# Mutations in an antibody Fv against an HPt domain-containing protein

Target, an HPt domain-containing protein from Cyclobacteriaceae: MFKYLDREKIFHFFEEEEMVSEMLGLILATNIRELKNLKSIYDSGDYERLRKTCHKSKPTMLYLGSTYLRDELEQVERNIPEKFEDLYPPFLDKIAELEAEIGDFLREISNE

Starting Fv: VH: EVKLLESGPGLVQPSQTLSLTCTVSGFSLTSYQVSWVRQPPGKGLEWIAAIWILGLEFYNSALKSRLSINRDTSKSQVFLKMNSLQTEDTAIYFCTRGSFKKGLSYWGPGTMVTVSS VL: DIQMTQSPPSLSASLGDKVTITCQASQDIVILLAWYQQKPGKAPRQLIRYIDDLDLGTPSRFSGSGSGRDFSFSISNVASEDIASYYCLQYLGPSTFGAGTKLEIK

Backbone model:
């Protein structure tokens, strides 16, 4: 049982296993990588870019079936720059868990 | 039966543009990715470009400014162009079918491209 | 692009030996790591996907392991048909091969 991913919502939106696997791969290569790099953007002081990066990743959380992570990301976004350093580390831990779930789901699809 | 077959010019002069075609059969280009991989004589494998199921294009960053990949799904063909050829571009060029589910599991036999005056 | 550092560049082994090849990624590639065998004059053949899942037709004496950024490939009971070059590939987005390892039998 996944904590963040929702198999039924993902397959309802993308019906074919190859399409699902490509979508998951794209999310790993782009959105997840960007979300793991937010601290670097914060440290550069480019807060507008930081907000934009957060904003564009919210729909991805919904496509994965995680309103919880979308809402957590919104809280990070809304509190840039003042509370970012407090809110981001626990959010990053959840992203690492999501990344592991995506890997597990990819293995599950591959063995079908 | 899944098959991939590369075709290209063989011998090309420096500064010219390379055009390669990968003709595929046994699968749809709307269901699998195709990558190009090259290998200079006596050297290792170098991934250079891919086109994914939805048409997204990816390039080796060192070569990106000289490369373009596209496809004609109705003809089951994938095309690679490389501008401004140099002798270092001499290699066997392979196309291979890929997916995140299965990796790069089917390969063509490769086509040799020699860049020489 | 993600860099893949493969070692060693060459190995010499006796029949029946166990050999191990390593790859290190410059960043986490989740499970998107495969291993390839290439015999002279031939196209590469995929042996392993997802770090440790043997492809159909891969002998059980081949194995993969690792996580995160550090990965290993092993051949138990090396046979003469194993003379080849071996490559790791990360395929998270733009893909990258390791530099390769040439296996010879002494």
């Amino acid at each position: 049982m996944f904590k963040y991913l929702d198999r039924e919502k993902i397959f309802h939106f993308f019906e074919e296993e190859e399409m699902v696997s490509e979508m998951l791969g794209l999310i790993l290569a782009t959105n997840i990588r960007e979300l793991k790099n937010l601290k670097s953007i914060y440290d550069s002081g480019d807060y507008e870019r930081l907000r934009k990066t957060c904003h564009k990743s919210k729909p991805t959380m919904l496509y994965l079936g995680s309103t919880y992570l979308r809402d957590e990301l919104e809280q990070v976004e809304r509190n840039i720059p003042e509370k970012f350093e407090d809110l981001y580390p626990p959010f990053l831990d959840k992203i690492a868990e999501l990344e592991a779930e995506i890997g597990d789901f990819l293995r599950e699809i591959s063995n079908e | 039966e899944v098959k991939l077959l590369e075709s290209g010019p063989g011998l090309v002069q420096p500064s010219q543009t390379l055009s390669l075609t990968c003709t595929v059969s046994g699968f749809s280009l709307t269901s699998y990715q195709v990558s190009w991989v090259r290998q200079p004589p006596g050297k290792g494998l170098e991934w250079i470009a891919a086109i994914w199921i939805l048409g997204l294009e990816f390039y080796n960053s060192a070569l990106k400014s000289r490369l373009s990949i596209n496809r004609d799904t109705s003809k089951s063909q994938v095309f690679l162009k490389m501008n401004s050829l140099q002798t270092e571009d001499t290699a066997i060029y392979f196309c291979t079918r890929g997916s995140f589910k299965k990796g790069l599991s089917y390969w063509g036999p490769g086509t040799m491209v020699t860049v020489s005056s | 692009d993600i860099q893949m550092t493969q070692s060693p560049p060459s190995l010499s082994a006796s029949l029946g030996d166990k050999v191990t090849i390593t790859c290190q990624a410059s960043q986490d590639i989740v499970i998107l790591l495969a291993w390839y065998q290439q015999k002279p004059g031939k196209a590469p053949r995929q042996l392993i996907r997802y770090i440790d899942d043997l492809d159909l037709g891969t002998p059980s004496r081949f194995s993969g392991s690792g996580s995160g950024r550090d990965f290993s490939f092993s051949i138990s009971n090396v046979a003469s048909e194993d003379i080849a070059s071996y490559y790791c590939l990360q395929y998270l987005g733009p893909s990258t091969f390791g530099a390769g390892t040439k296996l010879e039998i002494k």

Binder residues are labelled VH or VL, and all others belong to the target. Numbering is sequential along each chain. Every structure and effect described here is computed, not measured.

The site is largely helical. VH covers an acidic stretch bearing Glu17, Glu18 and Glu22, interspersed with nonpolar Met19 and Leu26. VL meets Leu28, Ala29, Arg33 and the surface from Glu99 to Ser110. Each trial mutates the parent sequence, meaning the best design so far.

## Trial 1: VH p.Ile53Pro

VH Ile53, in CDR-H2, rests against Glu18, Met19 and Glu22, and its backbone hydrogen-bonds to Glu22. With proline, the binder is predicted to perform like the parent sequence, which is retained. Proline lacks an amide hydrogen and only grazes Glu22, suggesting that the isoleucine's contacts are dispensable.

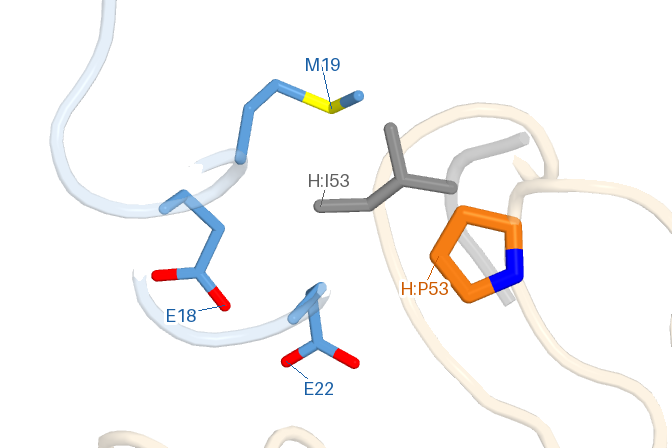
VH p.Ile53Pro beside Glu18, Met19 and Glu22, with the old side chain gray, the new one orange and target residues blue. Dashes in these pictures mark polar contacts in a single prediction; the discussion ignores those that don't recur across predictions.

## Trial 2: VH p.Phe58Met

VH Phe58, also in CDR-H2, has no consistent target contact. The methionine variant is a weaker predicted binder than the parent sequence and is discarded. It cannot be placed reliably on the target, so contacts do not explain the loss.

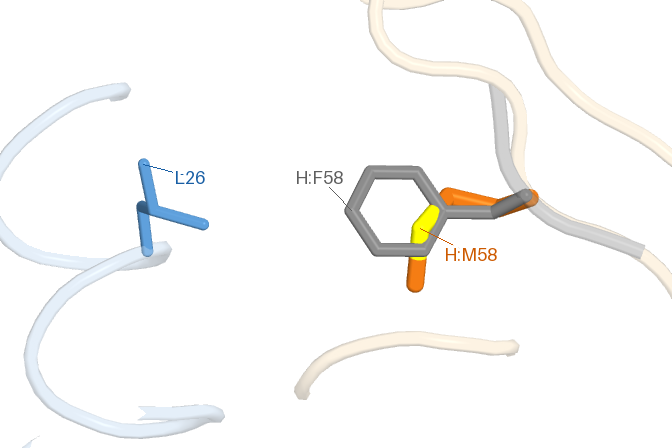
VH p.Phe58Met with Leu26.

## Trial 3: VH p.Phe58Leu

The same noncontacting phenylalanine becomes leucine. Carrying this mutation, the binder is expected to bind far worse than the parent sequence. Its placement is again uncertain. Both replacements are hydrophobic, so the aromatic ring itself may support the binder's structure.

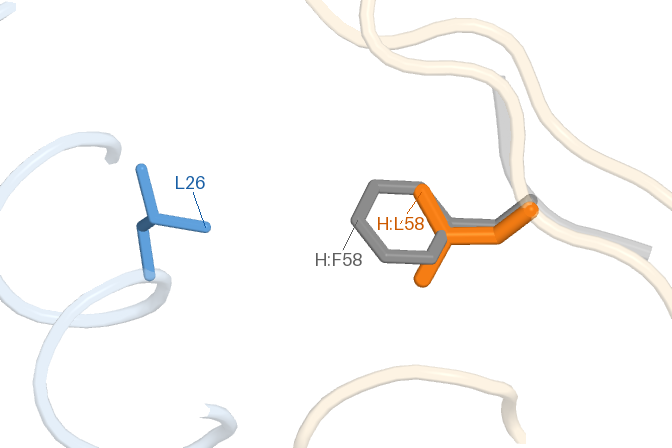
VH p.Phe58Leu with Leu26.

## Trial 4: VH p.Leu54His

VH Leu54, in CDR-H2, touches Met19 and makes a backbone hydrogen bond to Glu22. Given histidine, the binder is predicted to bind better, and it becomes the parent sequence. Histidine only brushes Met19 and Met23, while Glu22 trades backbone bonds with CDR-H2 for one with VH Phe100. The benefit may come from this rearrangement.

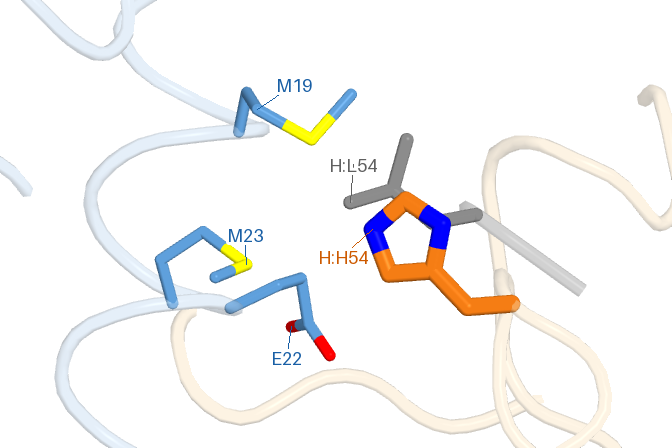
VH p.Leu54His with Met19, Glu22 and Met23.

## Trial 5: VH p.Phe100Gln

VH Phe100, in CDR-H3, now lies against Glu22 and Gly25. By the model's reckoning, the glutamine variant is a stronger binder than the parent sequence, and it is carried forward. Glutamine keeps those contacts and the backbone bond and adds Ser21, while VH Trp52 reaches Gly25. A flexible amide may suit this partly polar surface.

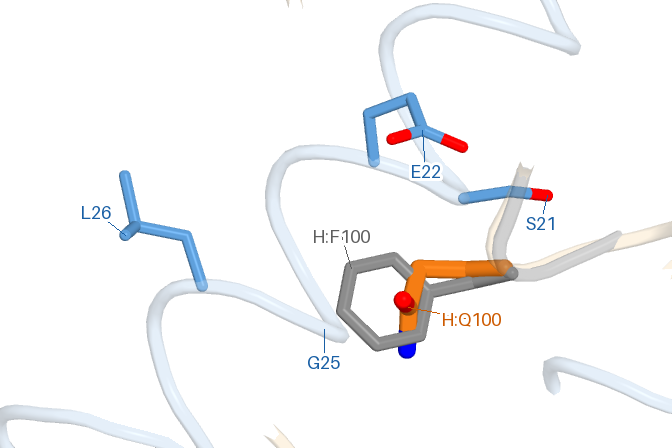
VH p.Phe100Gln with Ser21, Glu22, Gly25 and Leu26.

## Trial 6: VH p.Ile53Lys

VH Ile53 currently contacts Met19 and Glu22. Lysine leaves the modelled hold looser than that of the parent sequence. It forms a salt bridge with Glu16, but the binder sits differently, and the new ion pair apparently does not compensate for the shift.

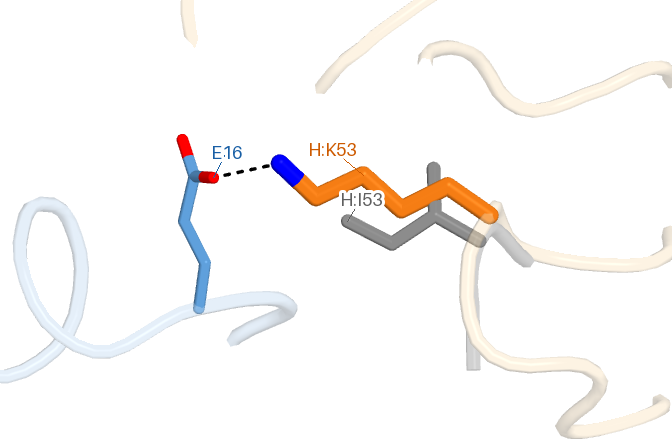
VH p.Ile53Lys with Glu16, the old binder superimposed on the new arrangement.

## Trial 7: VL p.Ile31Asn

VL Ile31, in CDR-L1, leans on Gly103 and Arg107. With asparagine, the binder is predicted to underperform the parent sequence. Asparagine merely skims Gly103, Asp104 and Arg107. VL Val30 also leaves Leu28, and VL Tyr50 loses its backbone bond to Arg107, so a looser local fit may be responsible.

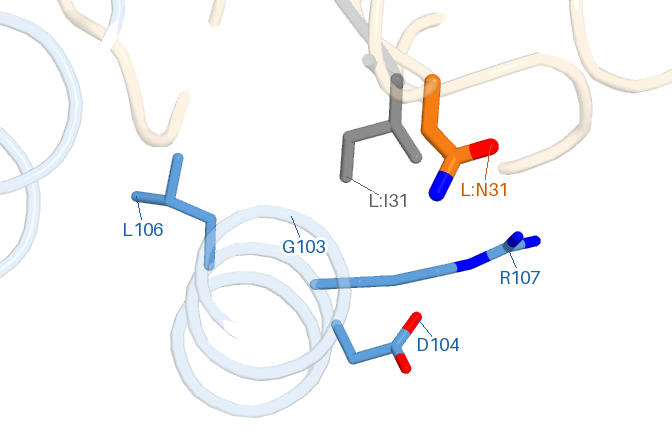
VL p.Ile31Asn with Gly103, Asp104, Leu106 and Arg107.

## Trial 8: VH p.Ile53Thr, VL p.Asp28Asn and VL p.Ile31Arg

VH Ile53 touches Met19 and Glu22, VL Asp28 sits near the similarly charged Glu99, and VL Ile31 meets Gly103 and Arg107. Set against the parent sequence, the variant is a far weaker predicted binder. No dependable complex emerges. Repulsion between VL Arg31 and Arg107 is plausible, but no mutation can be singled out.

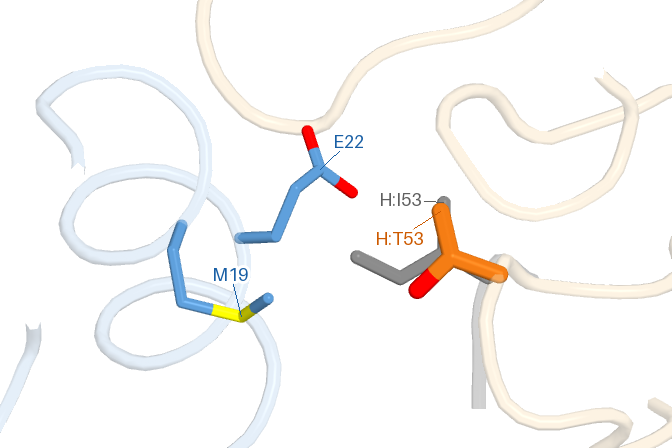
VH p.Ile53Thr with Met19 and Glu22, the variant superimposed on the earlier complex.

## Trial 9: VL p.Asp53Ile

VL Asp53, in CDR-L2, forms a salt bridge with Arg107. Carrying isoleucine, the binder is computed to bind better and replaces the parent sequence. Isoleucine lightly touches Arg107 and Ser110, which hardly explains the gain. The lost bridge may be redundant, since VL Asp52 also pairs with Arg107.

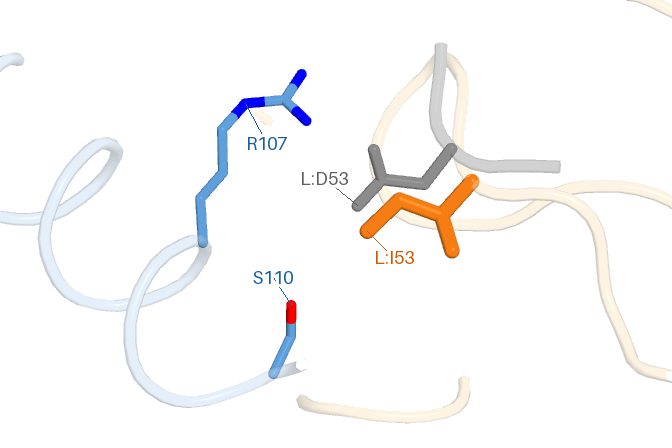
VL p.Asp53Ile with Arg107 and Ser110.

## Trial 10: VL p.Asp52His

VL Asp52 supplies the remaining salt bridge to Arg107. If given histidine here, the binder is expected to bind far worse than the parent sequence. Histidine lies against Arg107 without pairing charges. That loss probably outweighs new CDR-H3 contacts with Glu17 and Glu18.

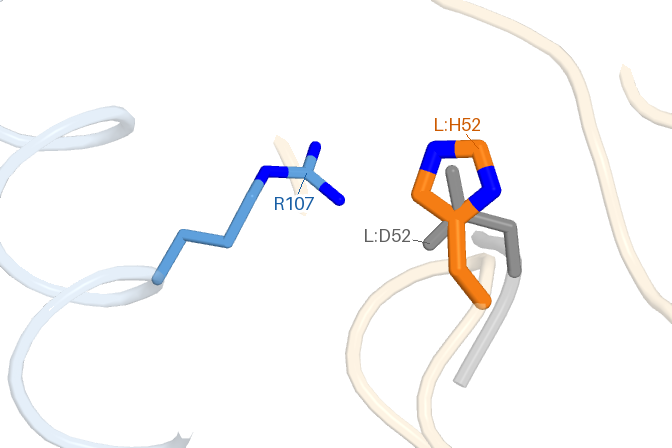
VL p.Asp52His with Arg107.

## Trial 11: VL p.Ile31Asn

This mutation recurs with VL Ile53 present and VL Ile31 contacting Gly103, Leu106 and Arg107. The model rates the variant about as good a binder as the parent sequence, which stays. Asparagine now hydrogen-bonds to Asp104 and the Gly103 backbone while resting on Arg107. These bonds, absent in trial 7, may offset lost hydrophobic contact.

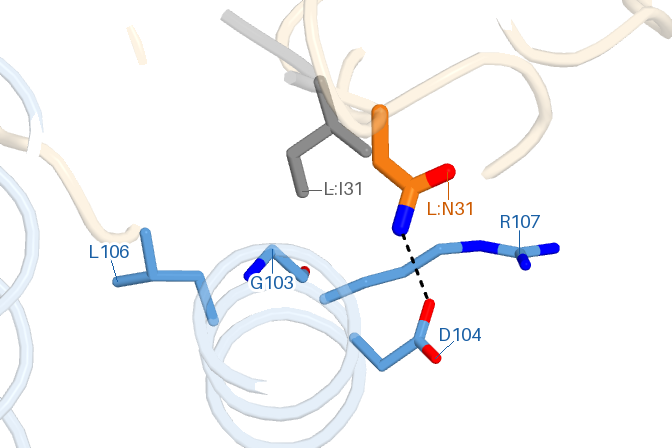
VL p.Ile31Asn with Gly103, Asp104, Leu106 and Arg107.

## Trial 12: VH p.Lys101Gln, VL p.Leu32Tyr and VL p.Gly93Arg

VH Lys101 forms a salt bridge with Glu18, bonds to the Ile109 backbone and touches Ser110. VL Leu32 and VL Gly93 graze Leu28 and Ala29, respectively. The mutations leave the predicted hold far looser than that of the parent sequence, with no reliable geometry. Lost charge pairing or crowding by larger VL residues could contribute.

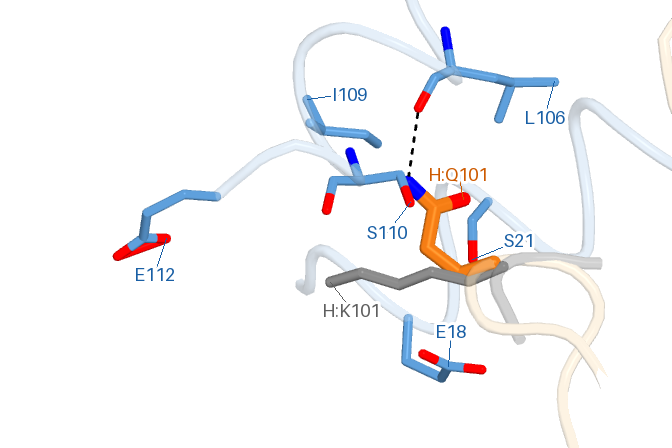
VH p.Lys101Gln with Glu18, Ser21, Leu106, Ile109, Ser110 and Glu112.

## Trial 13: VH p.Gln33Arg, VH p.Gln100Lys and VL p.Asp52Gly

VH Gln33, in CDR-H1, hydrogen-bonds to Glu22. VH Gln100 contacts Ser21, Glu22 and Gly25, and VL Asp52 pairs with Arg107. The mutated binder is predicted to fall far short of the parent sequence, and its orientation is unresolved. Losing the Arg107 bridge may matter, as in trial 10, but the effects are inseparable.

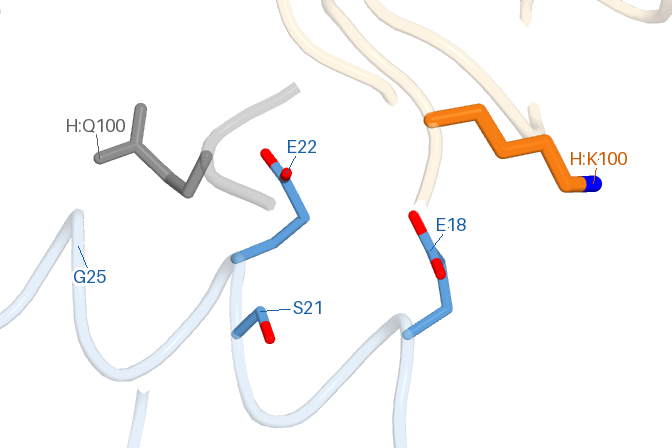
VH p.Gln100Lys with Glu18, Ser21, Glu22 and Gly25, the variant superimposed on the earlier complex.

## Trial 14: VH p.Gln33Gly, VH p.Trp52Tyr and VH p.Gln100Met

Both VH glutamines engage Glu22, while VH Trp52 covers Gly25 and Leu26. The variant is a roughly equivalent predicted binder, so the parent sequence stands. VH Gly33 loses contact, but VH Met100 keeps the backbone bond to Glu22. It also gathers around Leu26 with VH Tyr52 and other CDR-H2 residues, perhaps balancing the loss.

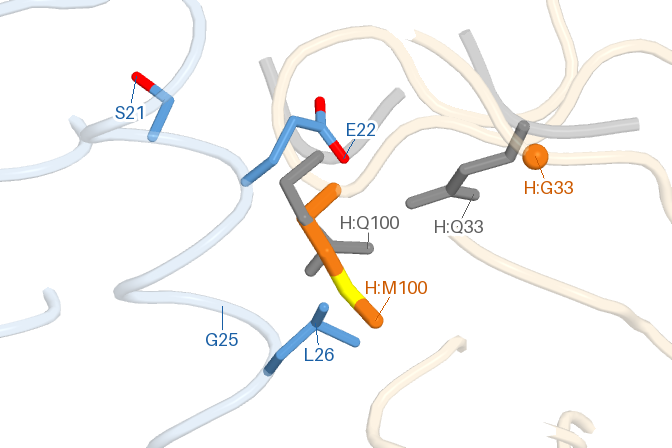
VH p.Gln100Met and VH p.Gln33Gly with Ser21, Glu22, Gly25 and Leu26.

## Trial 15: VL p.Ile31His

VL Ile31 still touches Gly103, Leu106 and Arg107. Carrying histidine, the binder is expected to bind like the parent sequence, and the mutation is not kept. Histidine retains Gly103 and Arg107 and hydrogen-bonds to Asp104, which may again compensate for reduced hydrophobic contact.

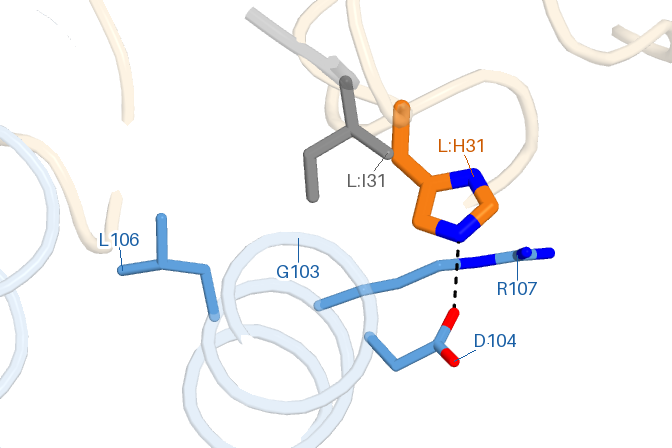
VL p.Ile31His with Gly103, Asp104, Leu106 and Arg107.

## Trial 16: VH p.Gln33Gly, VH p.Ile53Ala and VH p.His54Phe

VH Gln33 bonds to Glu22, VH Ile53 rests on it, and VH His54 contacts Met23. By the model's reckoning, the variant binds more strongly than the parent sequence, and it is adopted. VH Phe54 nestles among Phe14, Met19, Glu22 and Met23, and both it and VH Ala53 make backbone bonds to Glu22. Smaller neighbours may let the ring settle, though the gain belongs to the combination.

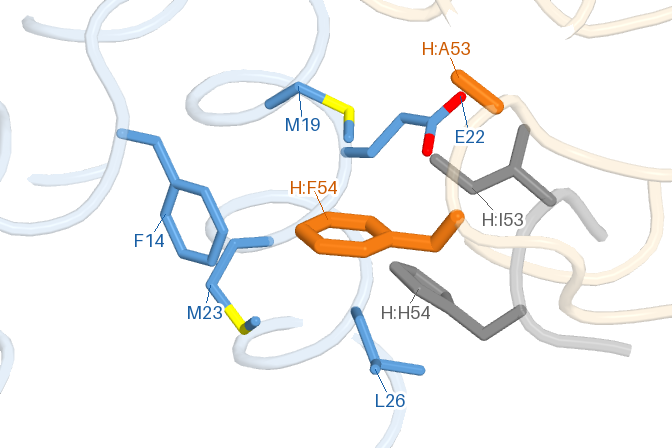
VH p.His54Phe and VH p.Ile53Ala with Phe14, Met19, Glu22, Met23 and Leu26.

## The accumulated mutations

The best design carries VH p.Gln33Gly, p.Ile53Ala, p.Leu54Phe and p.Phe100Gln, together with VL p.Asp53Ile. It is predicted to bind far better than the starting Fv, and its interface is modelled with confidence.

Final Fv: VH: EVKLLESGPGLVQPSQTLSLTCTVSGFSLTSYGVSWVRQPPGKGLEWIAAIWAFGLEFYNSALKSRLSINRDTSKSQVFLKMNSLQTEDTAIYFCTRGSQKKGLSYWGPGTMVTVSS VL: DIQMTQSPPSLSASLGDKVTITCQASQDIVILLAWYQQKPGKAPRQLIRYIDILDLGTPSRFSGSGSGRDFSFSISNVASEDIASYYCLQYLGPSTFGAGTKLEIK

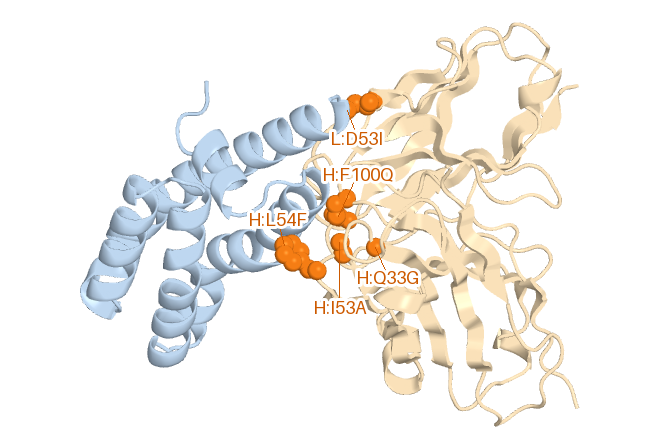
The final complex, with the target pale blue, the binder pale orange and mutated side chains as orange spheres.

On the acidic stretch, the predictions favor CDR-H2 backbone bonds to Glu22 and an aromatic residue at VH 54 facing Met19 and Met23, best as phenylalanine combined with small residues at VH 33 and VH 53. They prefer glutamine to phenylalanine at VH 100. The retained VH Lys101 links Glu17 with Ile109 and Ser110.

Around Arg107, the predictions favor an acidic residue at VL 52, with isoleucine preferred to a second aspartate at VL 53. VL 31 accepts isoleucine or a polar residue that bonds to Asp104. They disfavor removing the VL 52 charge, placing lysine at VH 53, or exchanging the VH Phe58 ring for an aliphatic chain. Although much of the site is acidic, every variant introducing lysine or arginine is predicted to bind worse, albeit mostly alongside other mutations.